The target, a bacterial repeat domain-containing protein from Flavobacterium: MKKVVVFFLIVMTSMSCSNDDGNNFHYEYIPVDSVVLPSEFKKDSIYELPFKYVRPTTCHFFDGFYYDRNSNIRTIAIVNGVVEQDNCTTAPINPMTEILRFIPTTEASYIFKLWKGEDSNGNDIYDEIEVPVVP

The starting binder, an antibody Fv: VH: QITLKESGPTLVKPTQTLTLTCSFSGFSLSTMFVAVGWIRQPPGKALEWLALIDYADNKFHTTSLKTRLTISKDTSKNQVVLTMTNMDPVDTATYYCARADGDSNTPPSALDIWGQGTTVTVSS VL: ELVLTQPPSVSAAPGQKVTISCSGSSSELRGTNVSWYQQLPGTAPKLLIYDDWEPSSGIPDRFSGSKSGTSATLGITGLQTGDEADYYCGTWDRRLKAGVFGGGTELTVL

Structure prediction before any mutation:
């Protein structure tokens, strides 16, 4: 991934004349736990790919996928919004499931590059899964 | 061949509502992940992204103009319509429609095919 | 709001290389794909680069894109007088759920 985990620290100060009450959030990339991929894609068919991730806290909510296209490589991470509040606790360990809809069109195969987080040196870790496309 | 063409009035008075139609051919908004957007460019100034509507009828508007813009589509006619209320001389610009195409349910990618644009003048 | 900042102008002689920068808010640019557009005088914009570095159909390989950190770059080598145009970067503002363009860069080929 050209982008590593980028922690947006959005420090939102209360505005004295504002109707905001401090329910701000920031974005966080979340590692892909797993995905279900077929052994092959049929060209131009619509696929609903179930991605699983573990929600870090009760303040995390799904806000889409990071999805980068580079030739036949698709690099994917989970995007969460994180509500900025004091009572965030560890979320249940059961994975969340979110659907990425995908159409294989022009490539002979697609390589799904799944972001798994960072190693101890801060380098990105990926799992790569190649899926061939048949007519 | 993929083409898009903007149509509508070229002259509008202040406070009037502008309605622009994008008529396109060579693709359909019933095709998954396809979208059509609107962009404007005041004379001698930068491009300004305005709005976009996708195959699933998701609608997106630039925040600064959200209360003035409405976007809709007629898939059977291959048309997208932009309506902008309360026109002002500063809204004088060339208005473009353009296609976005993708392969997944993520935010729209680049605008790969553009119309030639239509110039709208708002005169007092 | 994500703001994309480009230099207002750049210039170089025919045959030379030029780069055009596109700087955005730190984390937001990293989370989105950058596109580059060429606008020749009196014409509609044309997509040059999508997904940070992929050339659009029919674009010569002397046009290239890259992204590092919170900055994207369009590179043009072997400059020709026909490359004299305005160049725009564009991306998606995930927070506002809207597209955004840079302010544009006027390339002069001297």
């Amino acid at each position: 991934m050209k982008k590593v985990v980028v922690f947006f620290l959005i420090v939102m100060t209360s505005m004295s004349c504002s109707n905001d009450d401090g329910n701000n959030f920031h974005y966080e990339y979340i590692p892909v736990d797993s995905v279900v991929l077929p052994s092959e894609f049929k060209k131009d068919s619509i696929y609903e790919l179930p991605f699983k991730y573990v929600r870090p806290t009760t303040c995390h909510f799904f806000d889409g996928f990071y999805y980068d296209r580079n030739s036949n490589i698709r690099t994917i991470a989970i995007v969460n919004g994180v509500v900025e509040q004091d009572n965030c606790t560890t979320a249940p360990i059961n994975p969340m499931t979110e659907i990425l809809r995908f159409i294989p069109t022009t490539e002979a195969s697609y390589i799904f590059k799944l972001w798994k987080g960072e190693d101890s040196n801060g380098n990105d870790i990926y799992d790569e899964i190649e899926v061939p496309v048949v007519p | 061949q993929i083409t898009l063409k903007e149509s509508g009035p070229t002259l509008v008075k202040p406070t009037q509502t502008l309605t622009l139609t994008c008529s396109f051919s060579g693709f359909s908004l019933s095709t998954m992940f396809v979208a059509v957007g609107w962009i404007r460019q005041p004379p001698g100034k930068a491009l300004e992204w305005l709005a976009l509507i996708d195959y699933a009828d998701n609608k997106f508007h630039t925040t600064s103009l959200k209360t003035r813009l409405t976007i809709s589509k007629d898939t059977s006619k291959n048309q997208v319509v932009l309506t902008m209320t309360n026109m002002d001389p500063v809204d004088t610009a060339t208005y473009y429609c353009a296609r976005a195409d993708g392969d997944s349910n993520t935010p729209p990618s680049a605008l790969d095919i553009w119309g030639q644009g239509t110039t709208v003048t708002v005169s007092s | 709001e994500l703001v994309l900042t480009q230099p207002p102008s750049v210039s170089a002689a025919p045959g030379q290389k030029v780069t055009i920068s596109c700087s955005g808010s730190s984390s937001e640019l990293r989370g989105t794909n950058v596109s580059w557009y060429q606008q020749l005088p009196g014409t509609a914009p044309k997509l040059l680069i999508y997904d940070d570095w992929e050339p659009s159909s029919g674009i010569p390989d002397r046009f290239s894109g890259s992204k590092s950190g919170t900055s994207a770059t369009l590179g043009i080598t072997g400059l020709q007088t026909g490359d004299e145009a305005d160049y725009y970067c564009g991306t998606w503002d995930r927070r506002l759920k809207a597209g955004v363009f840079g302010g544009g860069t006027e390339l002069t080929v001297l």

The site lay mostly on the target's strands. In the starting design, CDR-H3 sat against target Tyr67 and formed backbone hydrogen bonds with Arg101 and Ile103, while CDR-H1 covered those two residues and Ile46. CDR-L2 met the target from Arg69 to Ser71, and CDR-L3 reached Tyr27, Phe65 and Val79.

Binder residues are marked VH or VL, and residues without a chain label belong to the target. Numbering runs sequentially along each chain and follows no antibody scheme. All structures and binding changes here were computed, and none was observed in an experiment.

## Candidate 1: VL Y50H

The framework mutation VL Y50H was predicted to strengthen binding greatly over the starting design. VL Tyr50 had made no consistent contact, and the histidine only grazed Arg69. The antibody shifted, however: VL Glu28 settled against Tyr27 and VL Arg30 engaged Tyr29, while VL Trp53 lost its hydrogen bond to Asn70. The smaller ring may have allowed a better overall seating. This candidate became the current lead.

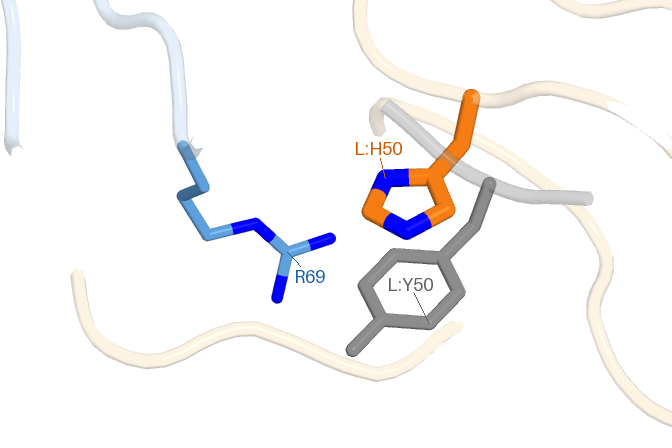
VL Y50H near target Arg69, with the old side chain in gray, the new one in orange and the target residue in blue. These views use one predicted model apiece and draw its polar contacts as dashes; the text goes by what most predictions agree on, which may be fewer bonds.

## Candidate 2: VH N105H

With VH N105H in CDR-H3, the design was far inferior to the current lead by the score. The asparagine had rested on Arg101 and paired with it backbone to backbone. Histidine kept a hydrogen bond to that residue and added packing against Leu100, but the main-chain pairing disappeared. A new bond from VH Ser104 to the Arg101 backbone apparently did not compensate, suggesting that the loop's precise alignment along this strand mattered.

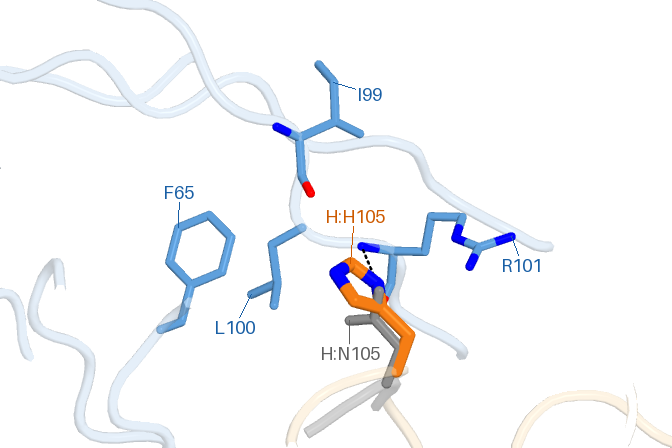
VH N105H beside target Phe65, Ile99, Leu100 and Arg101.

## Candidate 3: VH D103Y

VH D103Y, also in CDR-H3, was predicted to impair binding severely. The aspartate had formed a salt bridge with Arg74, a hydrogen bond with Tyr67 and a backbone pairing with Ile103, while nestling against Tyr67 and Phe102. The variant could not be placed reliably on the target. A large neutral ring was probably a poor substitute for a short acid facing an arginine.

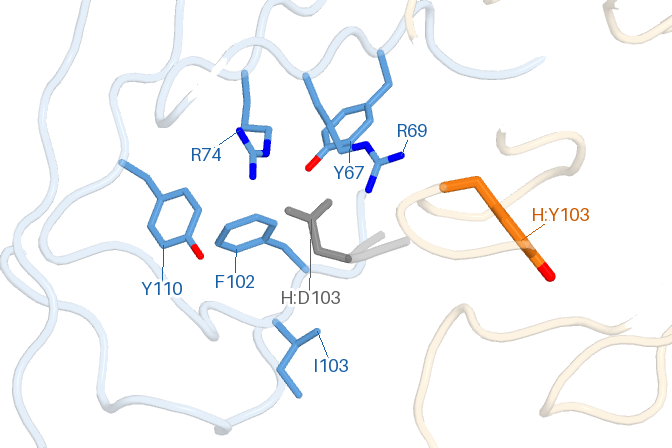
VH D103Y overlaid on the earlier pose, among target Tyr67, Arg74, Phe102 and Ile103.

## Candidate 4: VH D101L

Predicted binding weakened sharply with the CDR-H3 mutation VH D101L. The aspartate had only brushed Arg69, yet the leucine variant had no dependable bound arrangement. Direct contacts did not explain so large a loss. A branched, hydrophobic side chain may have disturbed the shape of the loop.

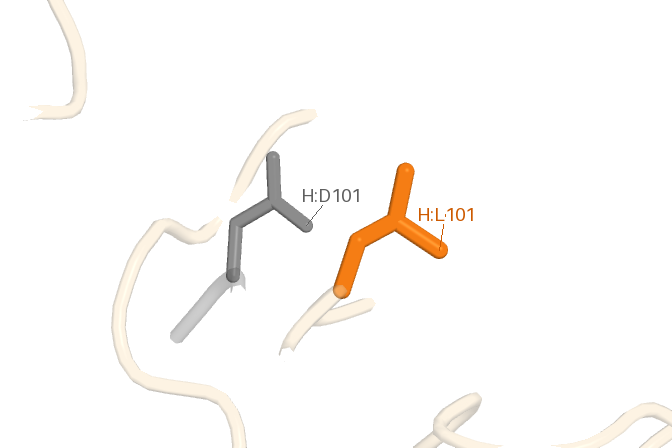
VH D101L, with no target residue near enough to be drawn.

## Candidate 5: VL R94E

Reversing a charge in CDR-L3, VL R94E was predicted to weaken binding greatly. The arginine had lain against Tyr27 and Val79 and hydrogen-bonded to the backbones of Asp63 and Phe65. With glutamate, the antibody's position became uncertain. Glutamate is shorter and its side chain cannot donate hydrogen bonds to backbone carbonyls, which could explain the loss, as could repulsion from Asp63.

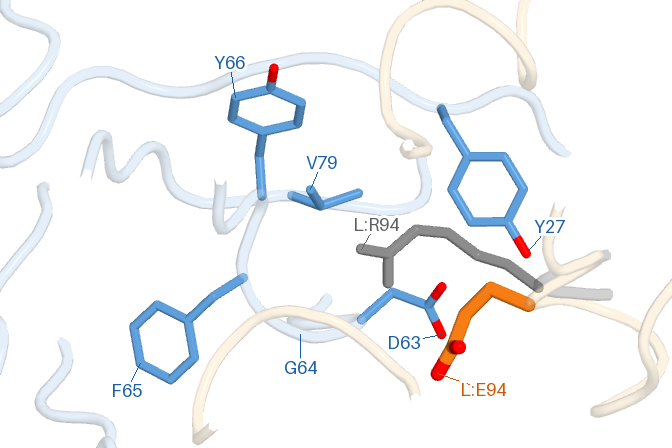
VL R94E overlaid on the earlier pose, near target Tyr27, Asp63, Phe65 and Val79.

## Candidate 6: VH F33L and VH D101T

Together, VH F33L and VH D101T were far inferior by the score. In CDR-H1, phenylalanine had covered Arg101 and Ile103, whereas leucine reached only Ile103. In CDR-H3, threonine lost the aspartate's faint contact with Arg69. The antibody also moved, giving up CDR-L1 contacts with Tyr27 and Tyr29, although VL Lys97 gained a salt bridge to Asp63. The damage could not be assigned to either mutation alone.

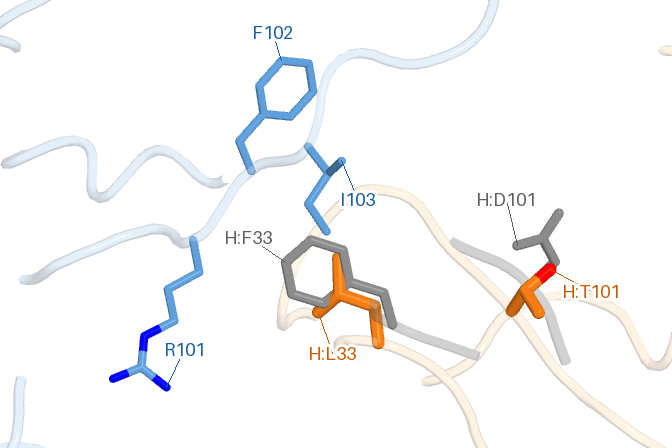
VH F33L and VH D101T with target Arg101, Phe102 and Ile103.

## Candidate 7: VH D103G

VH D103G was predicted to impair binding heavily. Glycine could in principle have kept the backbone pairing with Ile103, but it offered no side chain to Arg74 or Tyr67, and no reliable complex emerged. Since both a larger and a smaller residue fared badly, the aspartate's carboxylate was probably what this position needed.

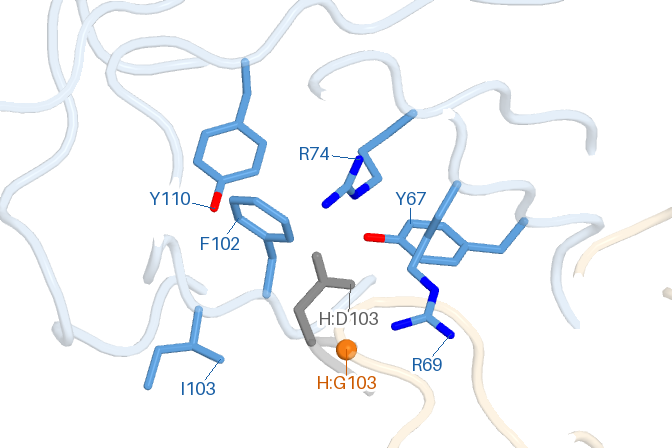
VH D103G overlaid on the earlier pose, with target Tyr67, Arg74, Phe102 and Ile103.

## Candidate 8: VL D52N

In CDR-L2, VL D52N was predicted to improve binding. The aspartate had hydrogen-bonded to Tyr66 but sat close to another negative charge, Asp68. Asparagine, similar in shape and neutral, kept the bond and presumably relieved the repulsion. VL Asp51 now packed against Asp68, VL Asn33 bonded to Tyr66 and VL Arg30 gained a salt bridge to Asp124, though VH Asp103 lost its packing with Tyr67. The current lead now carried VL Y50H and VL D52N.

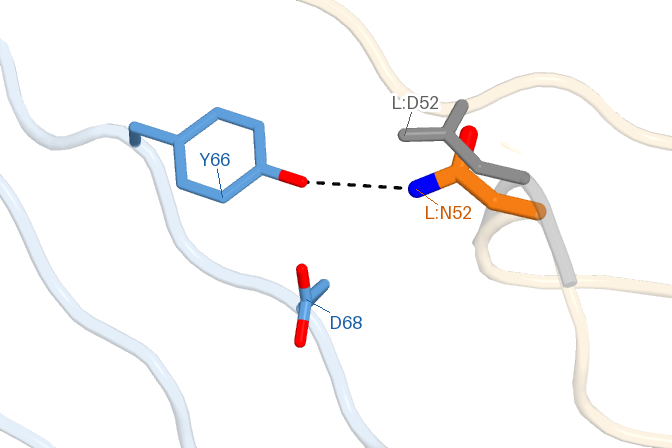
VL D52N next to target Tyr66 and Asp68.

## Candidate 9: VL E54P and VL R95S

The pair VL E54P and VL R95S was predicted to weaken binding. The CDR-L2 glutamate had touched Asn70 and hydrogen-bonded to the Ser71 backbone, and proline did neither. The CDR-L3 arginine had bonded to the Phe25 backbone and lain against Phe25 and Tyr27, while serine scarcely reached Tyr27. VL Asp51 also lost contacts with Asp68 and Arg69. Either mutation, or both, could have been responsible.

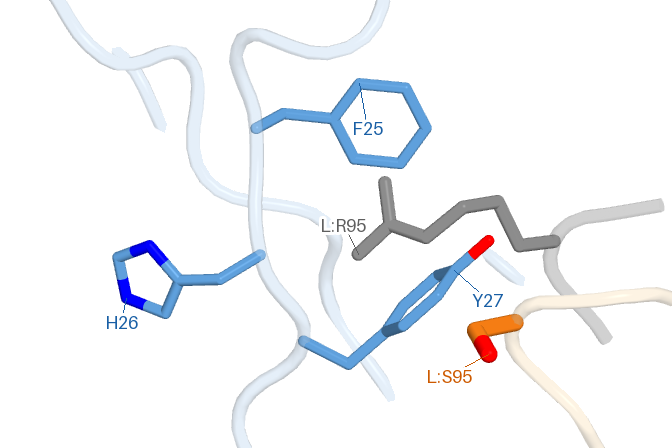
VL R95S beside target Phe25, His26 and Tyr27.

## Candidate 10: VL R95W

VL R95W was inferior to the current lead by the score. Tryptophan preserved the packing against Phe25 and Tyr27 but lost the hydrogen bond to the Phe25 backbone, and some CDR-L1 packing against Tyr27 and Tyr29 went too. Even beside aromatic target residues, a rigid ring seemed less suitable than a long, flexible hydrogen-bond donor.

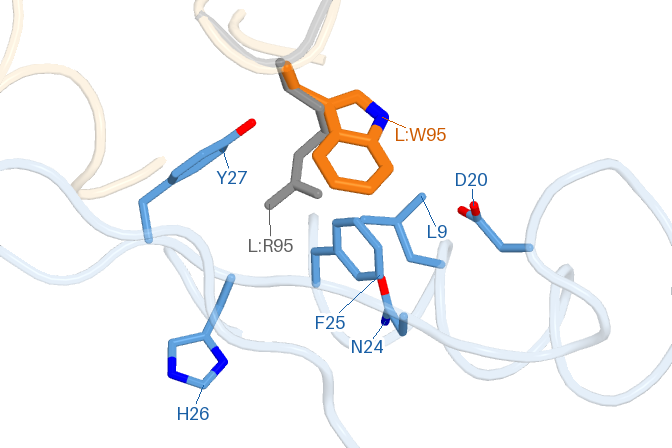
VL R95W with nearby target residues, including Asn24, Phe25, His26 and Tyr27.

## Candidate 11: VH D101Q

VH D101Q left predicted binding essentially unchanged. Like aspartate, glutamine only skimmed Arg69. VH Asn105 gained contacts with Ile99 and Leu100, while VL Arg30 lost salt bridges to Glu118 and Asp124. Set beside the leucine result, this suggested that the position could do without a charge but might need a polar side chain. The current lead kept its aspartate.

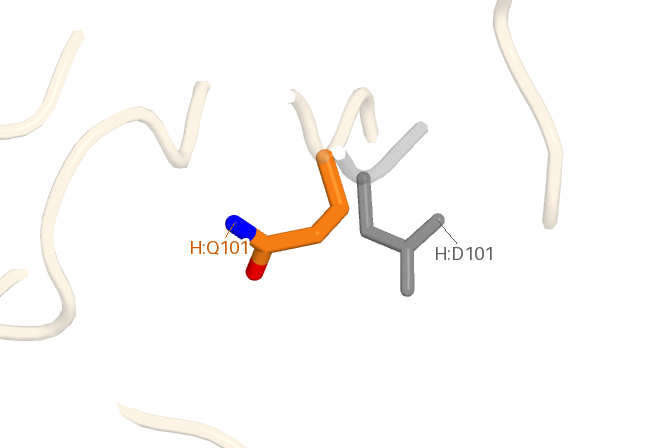
VH D101Q, with no target residue within drawing distance.

## Candidate 12: VH S104Y and VL R94A

Combining VH S104Y with VL R94A was predicted to weaken binding drastically. The small CDR-H3 serine had fitted against Tyr67, and the arginine had linked Tyr27, Val79 and the backbones of Asp63 and Phe65. The variant had no trustworthy placement from which to read new contacts. Losing the arginine was a plausible cause, given VL R94E, but crowding by the tyrosine could not be excluded.

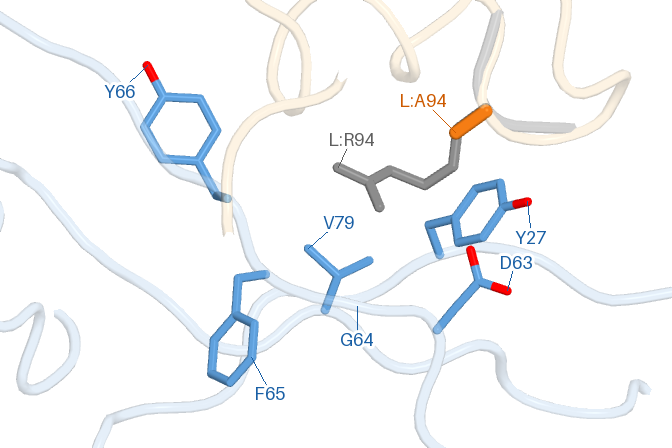
VL R94A overlaid on the earlier pose, beside target Tyr27, Asp63, Phe65 and Val79.

## Candidate 13: VL H50W and VL R95I

The candidate bearing VL H50W and VL R95I was far inferior by the score. Tryptophan pressed against Arg69, which histidine had hardly reached, while isoleucine kept Tyr27 but lost the arginine's hold on Phe25. Hydrogen bonds from VL Asn52 to Tyr66 and from VL Arg94 to Asp63 also disappeared. The result fitted a preference for a smaller ring at VL 50 and arginine at VL 95, without separating the two.

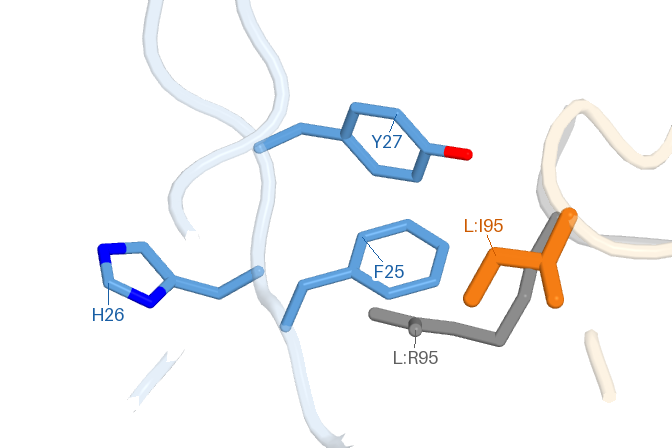
VL R95I near target Phe25, His26 and Tyr27.

## Candidate 14: VH A56D and VL G31Y

VH A56D and VL G31Y were jointly predicted to strengthen binding. In CDR-L1, glycine had offered only a backbone hydrogen bond to Tyr29. Tyrosine spread across target Tyr27, Glu28, Tyr29 and Val79 and bonded to the Tyr27 backbone. In CDR-H2, alanine had made no lasting contact, whereas aspartate lightly touched Arg101, and neighboring VH Tyr55 gained a hydrogen bond to that arginine. Meanwhile, VL Arg30 lost its salt bridges and its packing against Tyr29.

The aromatic packing was the most visible gain, but neither mutation was tested alone. Both were carried into the current lead.

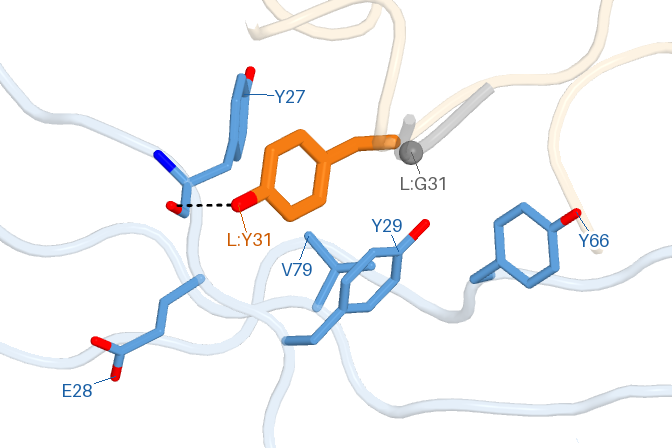
VL G31Y among target Tyr27, Glu28, Tyr29, Tyr66 and Val79.

## Candidate 15: VL Y31F

By the score, VL Y31F was about level with the current lead. Phenylalanine lost the hydrogen bond to the Tyr27 backbone but covered the same target residues. The hydroxyl therefore appeared dispensable, and whatever this position contributed probably came from the ring. The tyrosine was retained.

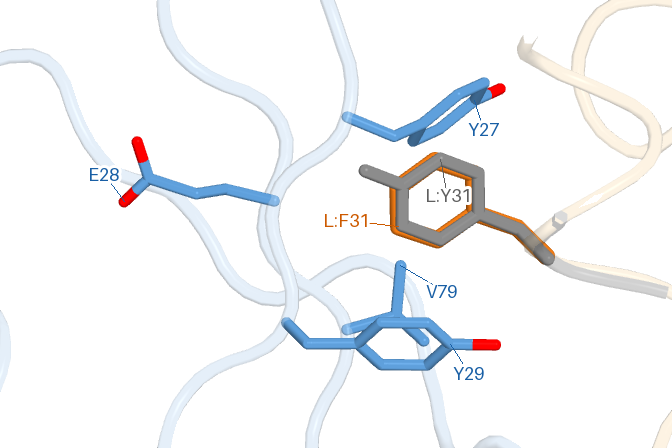
VL Y31F against target Tyr27, Glu28, Tyr29 and Val79.

## Candidate 16: VL R30Y

VL R30Y in CDR-L1 was predicted to leave binding much as it was. Both residues hydrogen-bonded to Tyr29 through their own backbone, which likely explained the tolerance for a different side chain. Bonds from VH Ser109 to Arg69 and from VL Arg94 to Phe65 were lost at no evident cost. The mutation was not carried forward.

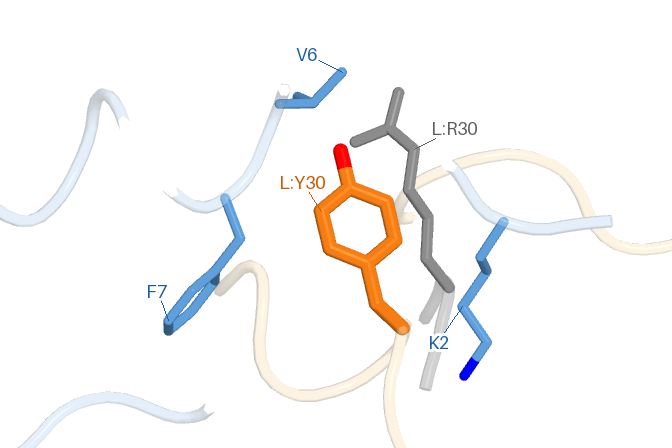
VL R30Y with target Lys2, Val6 and Phe7.

## The best design and what the target favored

Candidate 14 was the best overall and was far superior to the start by the score. It carried VH A56D together with VL G31Y, VL Y50H and VL D52N, and its interface was predicted with confidence.

Its sequence: VH: QITLKESGPTLVKPTQTLTLTCSFSGFSLSTMFVAVGWIRQPPGKALEWLALIDYDDNKFHTTSLKTRLTISKDTSKNQVVLTMTNMDPVDTATYYCARADGDSNTPPSALDIWGQGTTVTVSS VL: ELVLTQPPSVSAAPGQKVTISCSGSSSELRYTNVSWYQQLPGTAPKLLIHDNWEPSSGIPDRFSGSKSGTSATLGITGLQTGDEADYYCGTWDRRLKAGVFGGGTELTVL

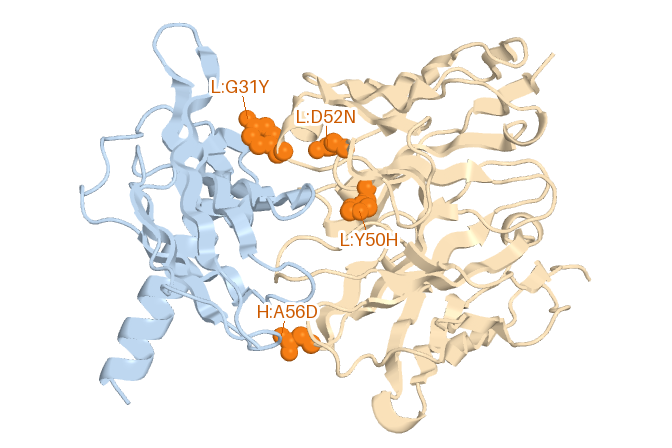
The final complex, with the target in pale blue, the binder in pale orange and the side chains that differ from the start as orange spheres.

On the VH side, the predictions favored a CDR-H3 paired with the target backbone at Arg101 and Ile103. That meant aspartate at VH 103, facing Arg74 and Tyr67, and asparagine at VH 105. VH 101 accepted aspartate or glutamate but not leucine, despite hardly meeting the target. VH Phe33 and VH Ser104 supplied packing, though they were changed only in pairs.

On the VL side, the predictions favored arginines at VL 94 and VL 95, which could both lie along aromatic residues and hydrogen-bond to the target backbone. Tyrosine or phenylalanine at VL 31 suited the patch formed by Tyr27, Tyr29 and Val79. Histidine was preferred to tyrosine at VL 50, and a neutral amide to an acid at VL 52, while VL 30 tolerated either arginine or tyrosine.

The changes to avoid, by these predictions, were removing the acid opposite Arg74, replacing either CDR-L3 arginine, enlarging the ring at VL 50, placing a negative charge at VL 52 beside Asp68, and trading the backbone pairing of CDR-H3 for extra side-chain packing.